# Fitting a nanobody to a greasy groove ringed by charge

The target is methylated-DNA–[protein]-cysteine S-methyltransferase from an Actinomycetota bacterium, a member of a family that repairs alkylated DNA. The site poses a mixed chemical problem. Target residues F67, I71, W73, A85 and A88 offer hydrophobic surface, while K81, K91, K104 and K106 bring positive charge and D68 and E94 negative charge. A binder must bury greasy side chains and still answer each charge.

The binder is a nanobody, which reaches the site with three variable loops, CDR1 to CDR3. Residue numbers simply count along each chain.

Target: MRPKPVELSADSFNTTNGTGWIIFSDRGLRALKLPKTGAKQPAGTRLKKTNISKMLEAYFKGKKTVFDAKIDWSQYSEFEKKTLAGCAQIKYGEKISYKELARKIKSDKAFRAVGNALNKNRLPGIIPCHRIVRSDGSPGGFASGETTKKRLLELEKI

Starting nanobody: QVQLQESGGGTVQPGGSLKLSCSAAPEIRSRISAMGWFRQAPGQEREFVAGITKRLGYPYYADSVKGRFTISRDNAMNAVYLQMNSVKAEDTAVYYCAAAKRGYSWDDEKEYDYWGQGTQVTVSS

Predicted starting complex, target first:
């Protein structure tokens, strides 16, 4: 007897920078493919509409958006979940340092471990890792690249 | 007057199930970022059971209840629910609903700003 495979669905959303894709399961959102020209439906998914796509379109148009969605947390370690859930509490238009996030979640680990956990984020924008920056104000690392992080910060006017 | 109201406590046999509910008063709903449950057995310190965040619905459980208890909430975090399955004698306690204005360490009692009066859960044959 083998485990039941996780069935993945996807929905697209359109922006001036191209098409993005949101991937989800019955457990919740799993991954966001940021908008780019010519983006194709992710392999291994079936098309299924979700209301999150409309929220993502509004977000990428620069509208203040507070995402309220079920997340499939099963893909993360306990420390990654704690770090990402803490990151999710940072409000639209605000930013804090890696050190400050570590302090807020009461991490006994170095702030490098916090950064590594943030880099596991599969839902950029929705889980707002871009709002965590270095103490000198520079962006720091980002799973989708530093240029993408800067664009998300600019989108929120920070 | 009452900011958090628990309900659903009572007596249940070992291996049975019980569902606790907690509603938040309207005046605190916009201020809270997480809600959860703690419990206290006689002669023991109050301990964390489960919590859930308002943003993105992150559920967090004490190791002693993982796989047996499920926390859930309504859309606006007006209420939270604790589904207790496969209950054991050691689950006997007063269960307190709690809510936090800011939530970064959801297993820490000191992070919670609002507390209910408690509801008794008794596991007995």
């Amino acid at each position: 007897m083998r485990p039941k495979p996780v069935e993945l669905s996807a929905d697209s959303f359109n922006t001036t920078n191209g098409t993005g894709w949101i991937i989800f399961s019955d457990r919740g959102l799993r991954a966001l493919k940021l908008p780019k020209t010519g983006a194709k439906q992710p392999a291994g998914t079936r098309l299924k509409k979700t209301n999150i796509s409309k929220m993502l379109e509004a977000y990428f148009k620069g509208k203040k958006t507070v995402f309220d969605a079920k997340i499939d947390w099963s893909q993360y370690s306990e420390f990654e979940k704690k770090t990402l859930a803490g990151c999710a509490q940072i409000k639209y238009g605000e930013k804090i340092s890696y050190k400050e996030l570590a302090r807020k979640i009461k991490s006994d680990k170095a702030f490098r471990a916090v950064g590594n956990a943030l880099n596991k984020n599969r839902l950029p924008g929705i889980i707002p890792c871009h709002r965590i920056v270095r103490s000198d104000g520079s962006p720091g690392g980002f799973a989708s690249g530093e240029t993408t992080k800067k664009r998300l910060l600019e989108l929120e006017k920070i | 007057q009452v900011q958090l109201q628990e309900s659903g406590g009572g007596t249940v046999q070992p291996g049975g199930s019980l569902k606790l509910s907690c509603s938040a008063a309207p005046e605190i709903r916009s201020r809270i970022s997480a809600m959860g449950w703690f419990r206290q057995a006689p002669g023991q310190e109050r301990e964390f059971v489960a919590g859930i965040t308002k943003r993105l619905g992150y559920p967090y459980y004490a190791d002693s209840v993982k796989g047996r208890f499920t926390i859930s909430r309504d859309n606006a975090m007006n209420a939270v629910y604790l589904q207790m399955n496969s209950v054991k004698a050691e689950d006997t306690a007063v269960y307190y609903c709690a809510a936090a204005k800011r939530g970064y360490s959801w297993d820490d009692e000191k992070e919670y700003d609002y507390w209910g009066q408690g509801t008794q859960v008794t596991v007995s044959s």

Every structure and binding outcome below is computed, and none has been measured. Each variant is compared with the current lead, which at first is the starting nanobody.

## Y58W and G103K

In CDR2, the lead's Y58 rests its ring on the target's W73, K81 and A85. In CDR3, G103 only grazes Q89. This variant enlarges the first side chain and gives the second a long, positive one.

The predicted grip of the Y58W, G103K variant on the target loosens greatly, so the lead stays. The model cannot place it reliably, leaving no new contacts to read. Tryptophan's bulk or lysine's charge near a lysine-rich surface may be to blame; the pair cannot say which.

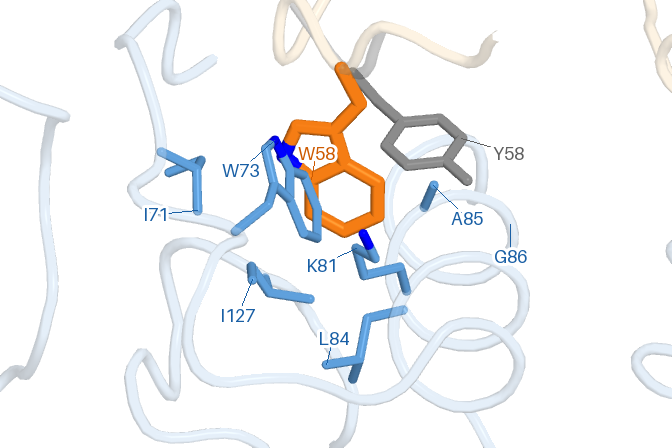
Y58W laid onto the earlier design's pose, with the old side chain gray, the new one orange, and target residues including W73, K81 and A85 blue. Only one of the repeated predictions is pictured each time, with dashes for its possible hydrogen bonds; the text goes by what most predictions agree on, which may be fewer bonds.

## S33Q and G103L

S33 in CDR1 and G103 in CDR3 both sit lightly against the target's Q89. The substitutions put a longer polar chain at 33 and a greasy, branched one at 103.

Bottom line on S33Q with G103L: much poorer predicted binding, and the lead is kept. No trustworthy pose emerges. Both side chains are larger than those they replace, so crowding around Q89 is a plausible cause, though neither substitution is tested alone.

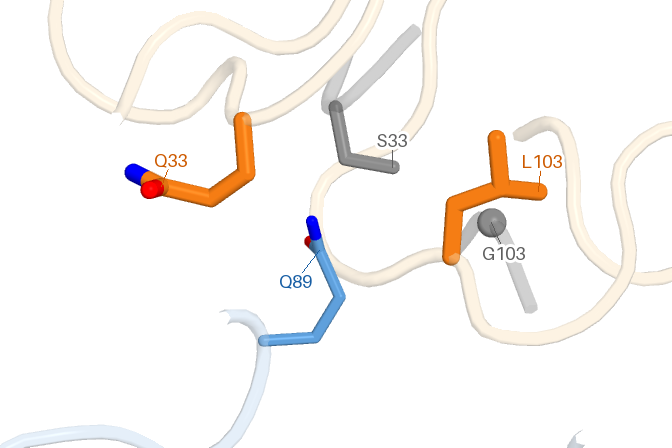
S33Q and G103L beside target residue Q89.

## Y60Q

Y60 lies toward the end of CDR2 and has no lasting contact with the target. Glutamine swaps its aromatic ring for a smaller polar chain.

In the Y60Q variant, the binder's predicted hold on the target is about unchanged, and the lead stays. Q60 makes no steady contact either. W106, in CDR3, loses its packing on Q89, apparently at little cost. A residue that touches nothing probably has little to lose.

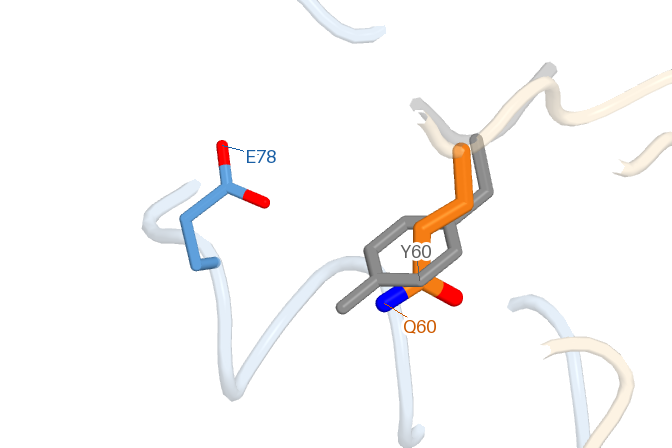
Y60Q, with target residue E78 drawn nearby.

## L56A

L56 is the greasy centre of CDR2, packed on the target's F67, I71, A88, I126 and I127. Alanine keeps the hydrophobic character but removes most of the side chain.

L56A is expected to weaken binding severely, so the lead stands. The predicted pose is no longer dependable. With only one substitution made, the likely reason is lost hydrophobic bulk: alanine is too small to cover the same surface.

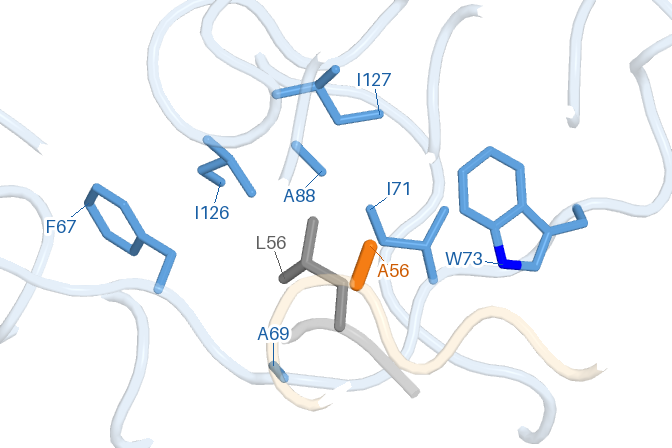
L56A at the hydrophobic patch formed by target residues including F67, I71, A88, I126 and I127.

## D108Y

D108 in CDR3 forms a salt bridge with the target's K106. Tyrosine gives up the negative charge for an aromatic ring.

By prediction, the binder with D108Y should bind the target about as avidly as the current lead, which is retained. Y108 now packs against K106. The ring's contact with the lysine chain may make up for the lost charge pairing.

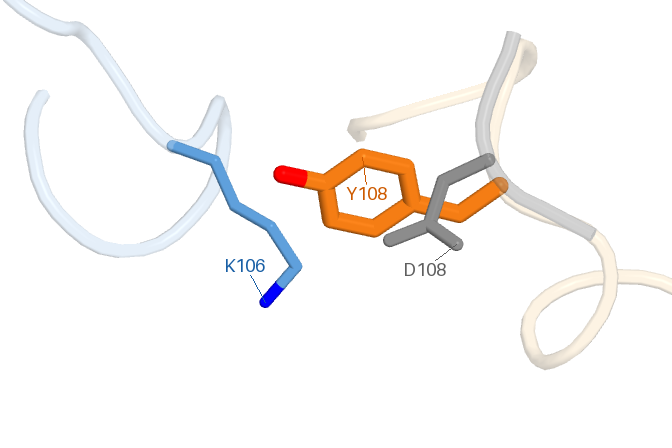
D108Y facing target residue K106.

## T53L

T53 in CDR2 just brushes the target's Q89. Leucine replaces its small, partly polar side chain with a larger, fully hydrophobic one.

The predicted grip of the T53L variant on the target tightens clearly, and it becomes the current lead. L53 packs on A85. Elsewhere, S33 gains a hydrogen bond to Q89, and R102 packs on K91 and forms a salt bridge with E94. Y104 loses its contact with I105, and W106 its contact with Q89. Burying a greasy side chain against alanine is a likely part of the gain.

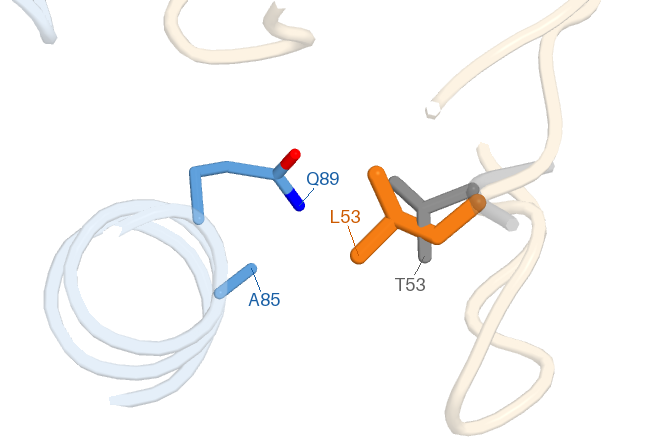
T53L near target residues A85 and Q89.

## Y104N and S105R

These neighbours sit in CDR3. In the new lead, Y104 packs on the target's G86, Q89, I90 and K104, while S105 packs on K106. The variant removes the ring at 104 and adds positive charge at 105.

Bottom line on Y104N with S105R: far poorer predicted binding, and the lead is unchanged. The pose cannot be trusted. Losing the aromatic surface and setting arginine near lysines could each do harm, and this pair does not separate them.

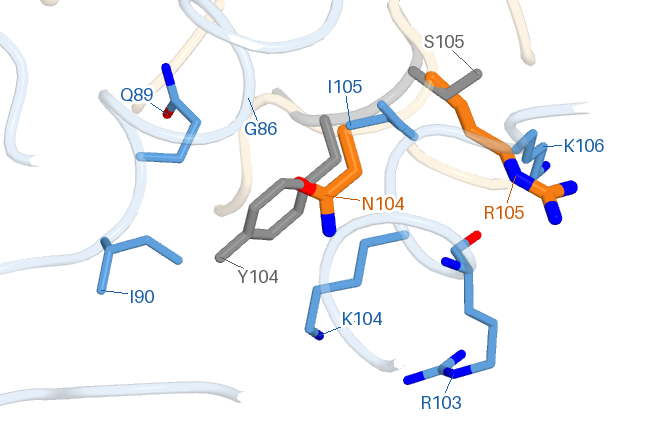
Y104N and S105R laid onto the earlier design's pose, near target residues including Q89, I90, K104 and K106.

## G57I and D108R

G57 in CDR2 has no steady target contact, whereas D108 holds its salt bridge with K106. Isoleucine adds bulk at 57, and arginine reverses the charge at 108.

In the G57I, D108R variant, the binder's predicted hold on the target is much weaker, so the lead remains. No reliable pose is found. Arginine facing lysine should repel, a natural suspect, but the added bulk at 57 may also contribute.

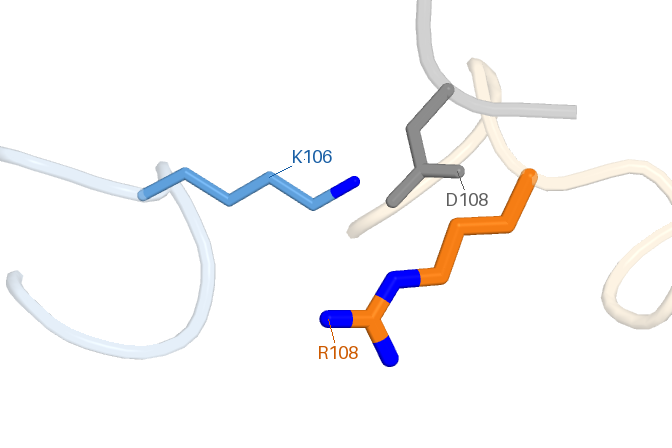
D108R facing target residue K106.

## R55K and G103V

R55 in CDR2 packs on the target's V66, and its side chain hydrogen-bonds to the backbone of A88. G103 uses its own backbone to hydrogen-bond to Q89. One substitution exchanges positive side chains; the other adds a modest hydrophobic one.

R55K with G103V is expected to improve binding greatly, and the pair is carried forward as the current lead. K55 packs on V66 and D68, forms a salt bridge with D68, and shares a backbone-to-backbone hydrogen bond with A69. V103 keeps the backbone bond to Q89. L56 gains a backbone hydrogen bond to W73, N75 a hydrogen bond to D68, and Y104 its contact with I105. The new charge pairing at D68 probably helps, but the share due to V103 is unknown.

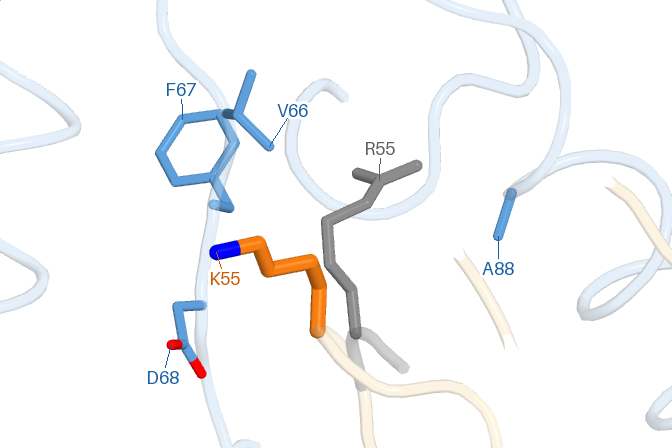
R55K near target residues V66, F67, D68 and A88.

## S33T and L56T

S33 in CDR1 hydrogen-bonds to the target's Q89. L56 packs on F67 and I71, and its backbone hydrogen-bonds to W73. Threonine adds a methyl group at 33 and puts a smaller, more polar side chain at 56.

The binder with S33T and L56T should, the model suggests, bind the target far less avidly than the current lead, which stays. Its pose is unreliable. Weaker hydrophobic cover at 56 is the likelier cause, given the earlier alanine result, but S33T is not cleared.

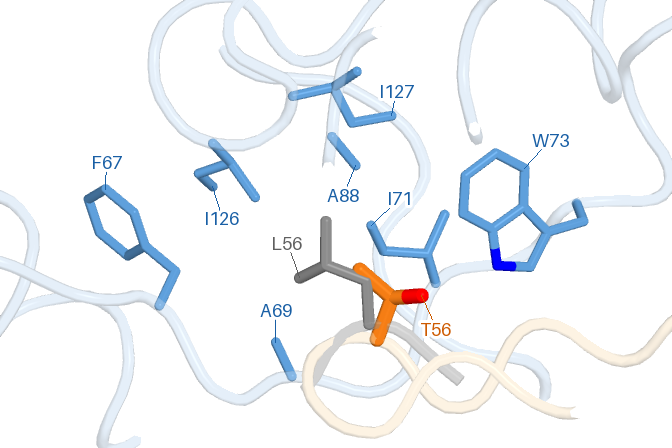
L56T laid onto the earlier design's pose, among target residues including F67, I71 and W73.

## Y104F

Y104 in CDR3 packs on the target's G86, Q89, I90, K104 and I105. Phenylalanine keeps the ring and drops only the hydroxyl.

The predicted grip of the Y104F variant on the target neither tightens nor loosens appreciably, and the lead is kept. F104 retains every one of those contacts and adds L101. The ring, rather than the hydroxyl, seems to do the work.

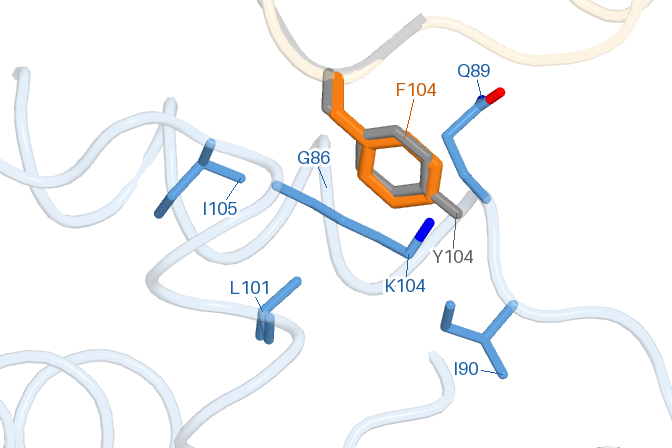
Y104F packed among target residues including Q89, I90, L101 and I105.

## R102N and D108Q

Both residues lie in CDR3. R102 forms a salt bridge with the target's E94, hydrogen-bonds through its side chain to the backbone of Q89, and packs on K91 despite their like charges. D108 pairs with K106. Both replacements are polar but uncharged.

Bottom line on R102N with D108Q: much poorer predicted binding, and no change of lead. N102 only skims Q89 and K91, and Q108 scarcely meets K106. L53 gains contact with Q89, while Y104 loses I90. Losing two charge pairings is the probable reason, with the balance between them unresolved.

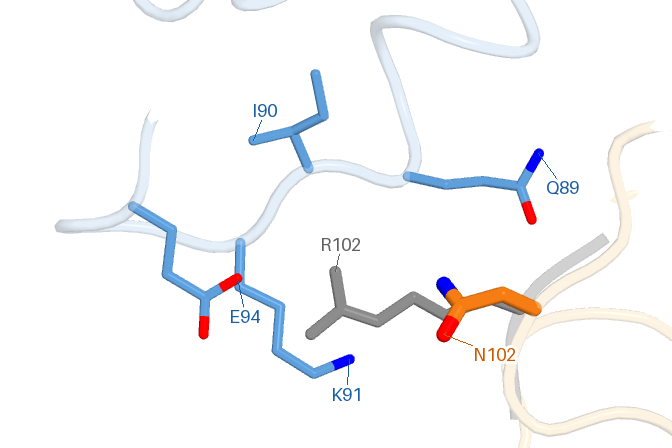
R102N near target residues Q89, I90, K91 and E94.

## L53R

L53 in CDR2 packs on the target's A85. Arginine is longer and positively charged.

In the L53R variant, the binder's hold on the target is predicted to be much weaker, so the lead stays. No dependable pose survives. Here a single substitution is responsible, and a charged chain is probably a poor replacement for a greasy one against alanine.

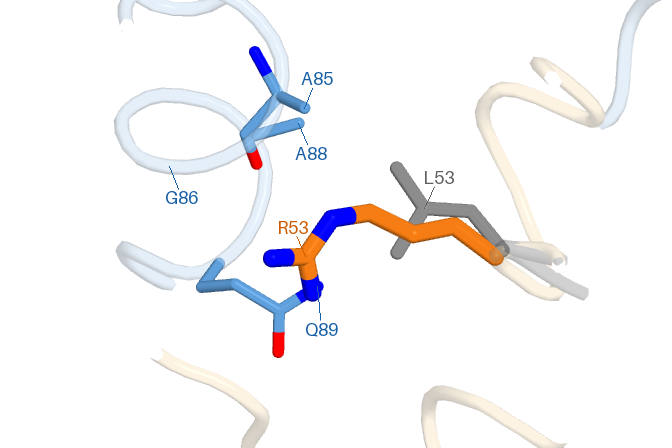
L53R laid onto the earlier design's pose, near target residues A85, G86, A88 and Q89.

## K55D and G57D

K55 packs on the target's V66 and D68, forms a salt bridge with D68, and bonds backbone to backbone with A69. G57 lightly touches W73. Both positions, in CDR2, become aspartate.

K55D with G57D is expected to weaken binding drastically, leaving the lead in place. The model settles on no reliable pose. Aspartate at 55 would face D68 with like charge, a plausible source of repulsion, though G57D may share the blame.

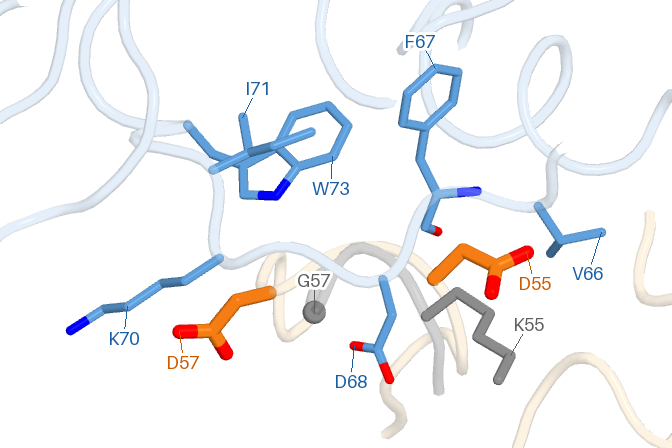
K55D and G57D laid onto the earlier design's pose, near target residues including V66, D68 and W73.

## L56F and G57S

In CDR2, L56 packs on the target's F67 and I71 and hydrogen-bonds to W73 through its backbone, while G57 grazes W73. Phenylalanine brings a larger hydrophobic group, and serine a small polar one.

On the model's evidence, the binder with L56F and G57S should bind the target far less avidly than the current lead, which is kept. F56 packs on F67, I71, A88, I126 and I127, yet K55 loses its contact with V66, its salt bridge with D68 and its backbone bond with A69. Extra bulk may displace neighbouring contacts, but the pair leaves the cause open.

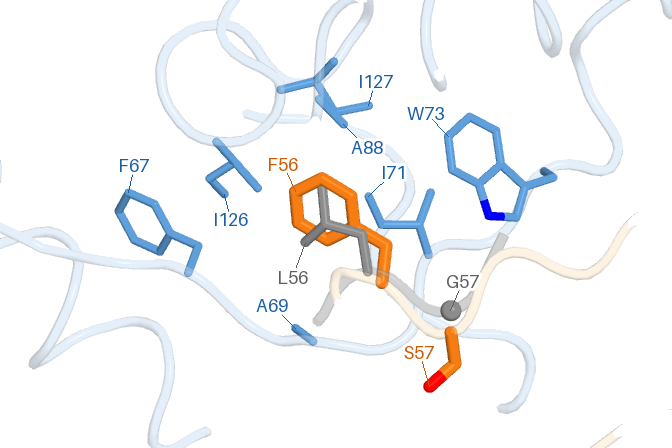
L56F and G57S near target residues including F67, I71, W73 and A88.

## M35V and P59E

M35 in CDR1 has no steady target contact, and P59 in CDR2 only grazes W73. Valine is a smaller hydrophobic residue; glutamate replaces a rigid, uncharged one with negative charge.

The predicted grip of the M35V, P59E variant on the target tightens clearly, and it becomes the lead. Neither new side chain makes a steady contact. L56 gains a backbone-to-backbone hydrogen bond with I71, while N75 loses its bond to D68. These changes do not fully explain the gain, nor show which substitution matters.

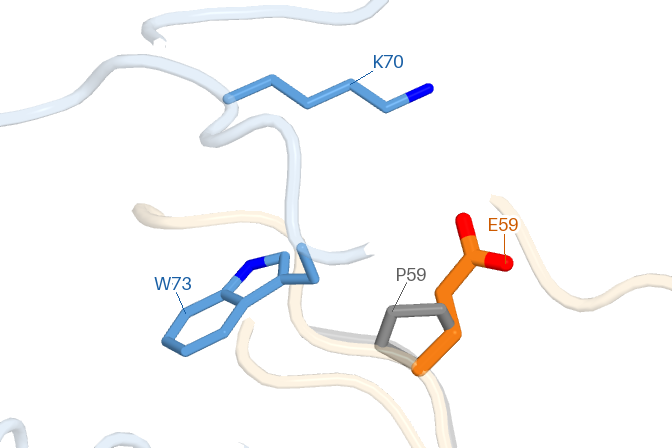
P59E near target residues K70 and W73.

## The final design

The last lead is the best design overall, predicted to bind far better than the starting nanobody. It carries M35V, T53L, R55K, P59E and G103V.

Final nanobody: QVQLQESGGGTVQPGGSLKLSCSAAPEIRSRISAVGWFRQAPGQEREFVAGILKKLGYEYYADSVKGRFTISRDNAMNAVYLQMNSVKAEDTAVYYCAAAKRVYSWDDEKEYDYWGQGTQVTVSS

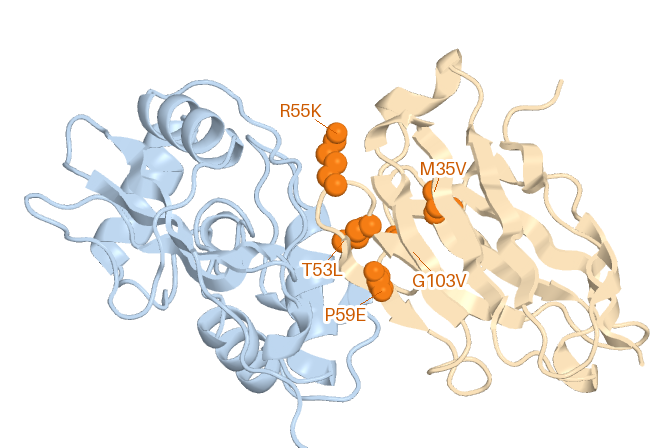
The whole final complex, with the target pale blue, the binder pale orange, and side chains that differ from the start shown as orange spheres.

## What this target wants from a binder

The predictions favor a hydrophobic CDR2 flanked by well-placed charges. Position 56 wants leucine: alanine alone fails, and threonine and phenylalanine fail in pairs. Position 53 favors leucine over threonine or arginine, each comparison resting on a single substitution. At 55, lysine suits D68, though its gain arrived with G103V. Y58 covers W73, K81 and A85, and its only replacement, tryptophan, failed alongside another change.

In CDR3, position 104 needs an aromatic ring, with or without the hydroxyl. R102 appears valuable for reaching E94 and Q89. Position 108 accepts aspartate or tyrosine against K106, while arginine and glutamine appear only in failing pairs.

The predictions advise against shrinking the greasy centre at 56, putting positive charge at 53, or, more tentatively, adding it near K106 or placing negative charge opposite D68. Bulk or charge at 57 also looks risky, but it was never tested alone. Position 60 seems free to vary, at least to glutamine.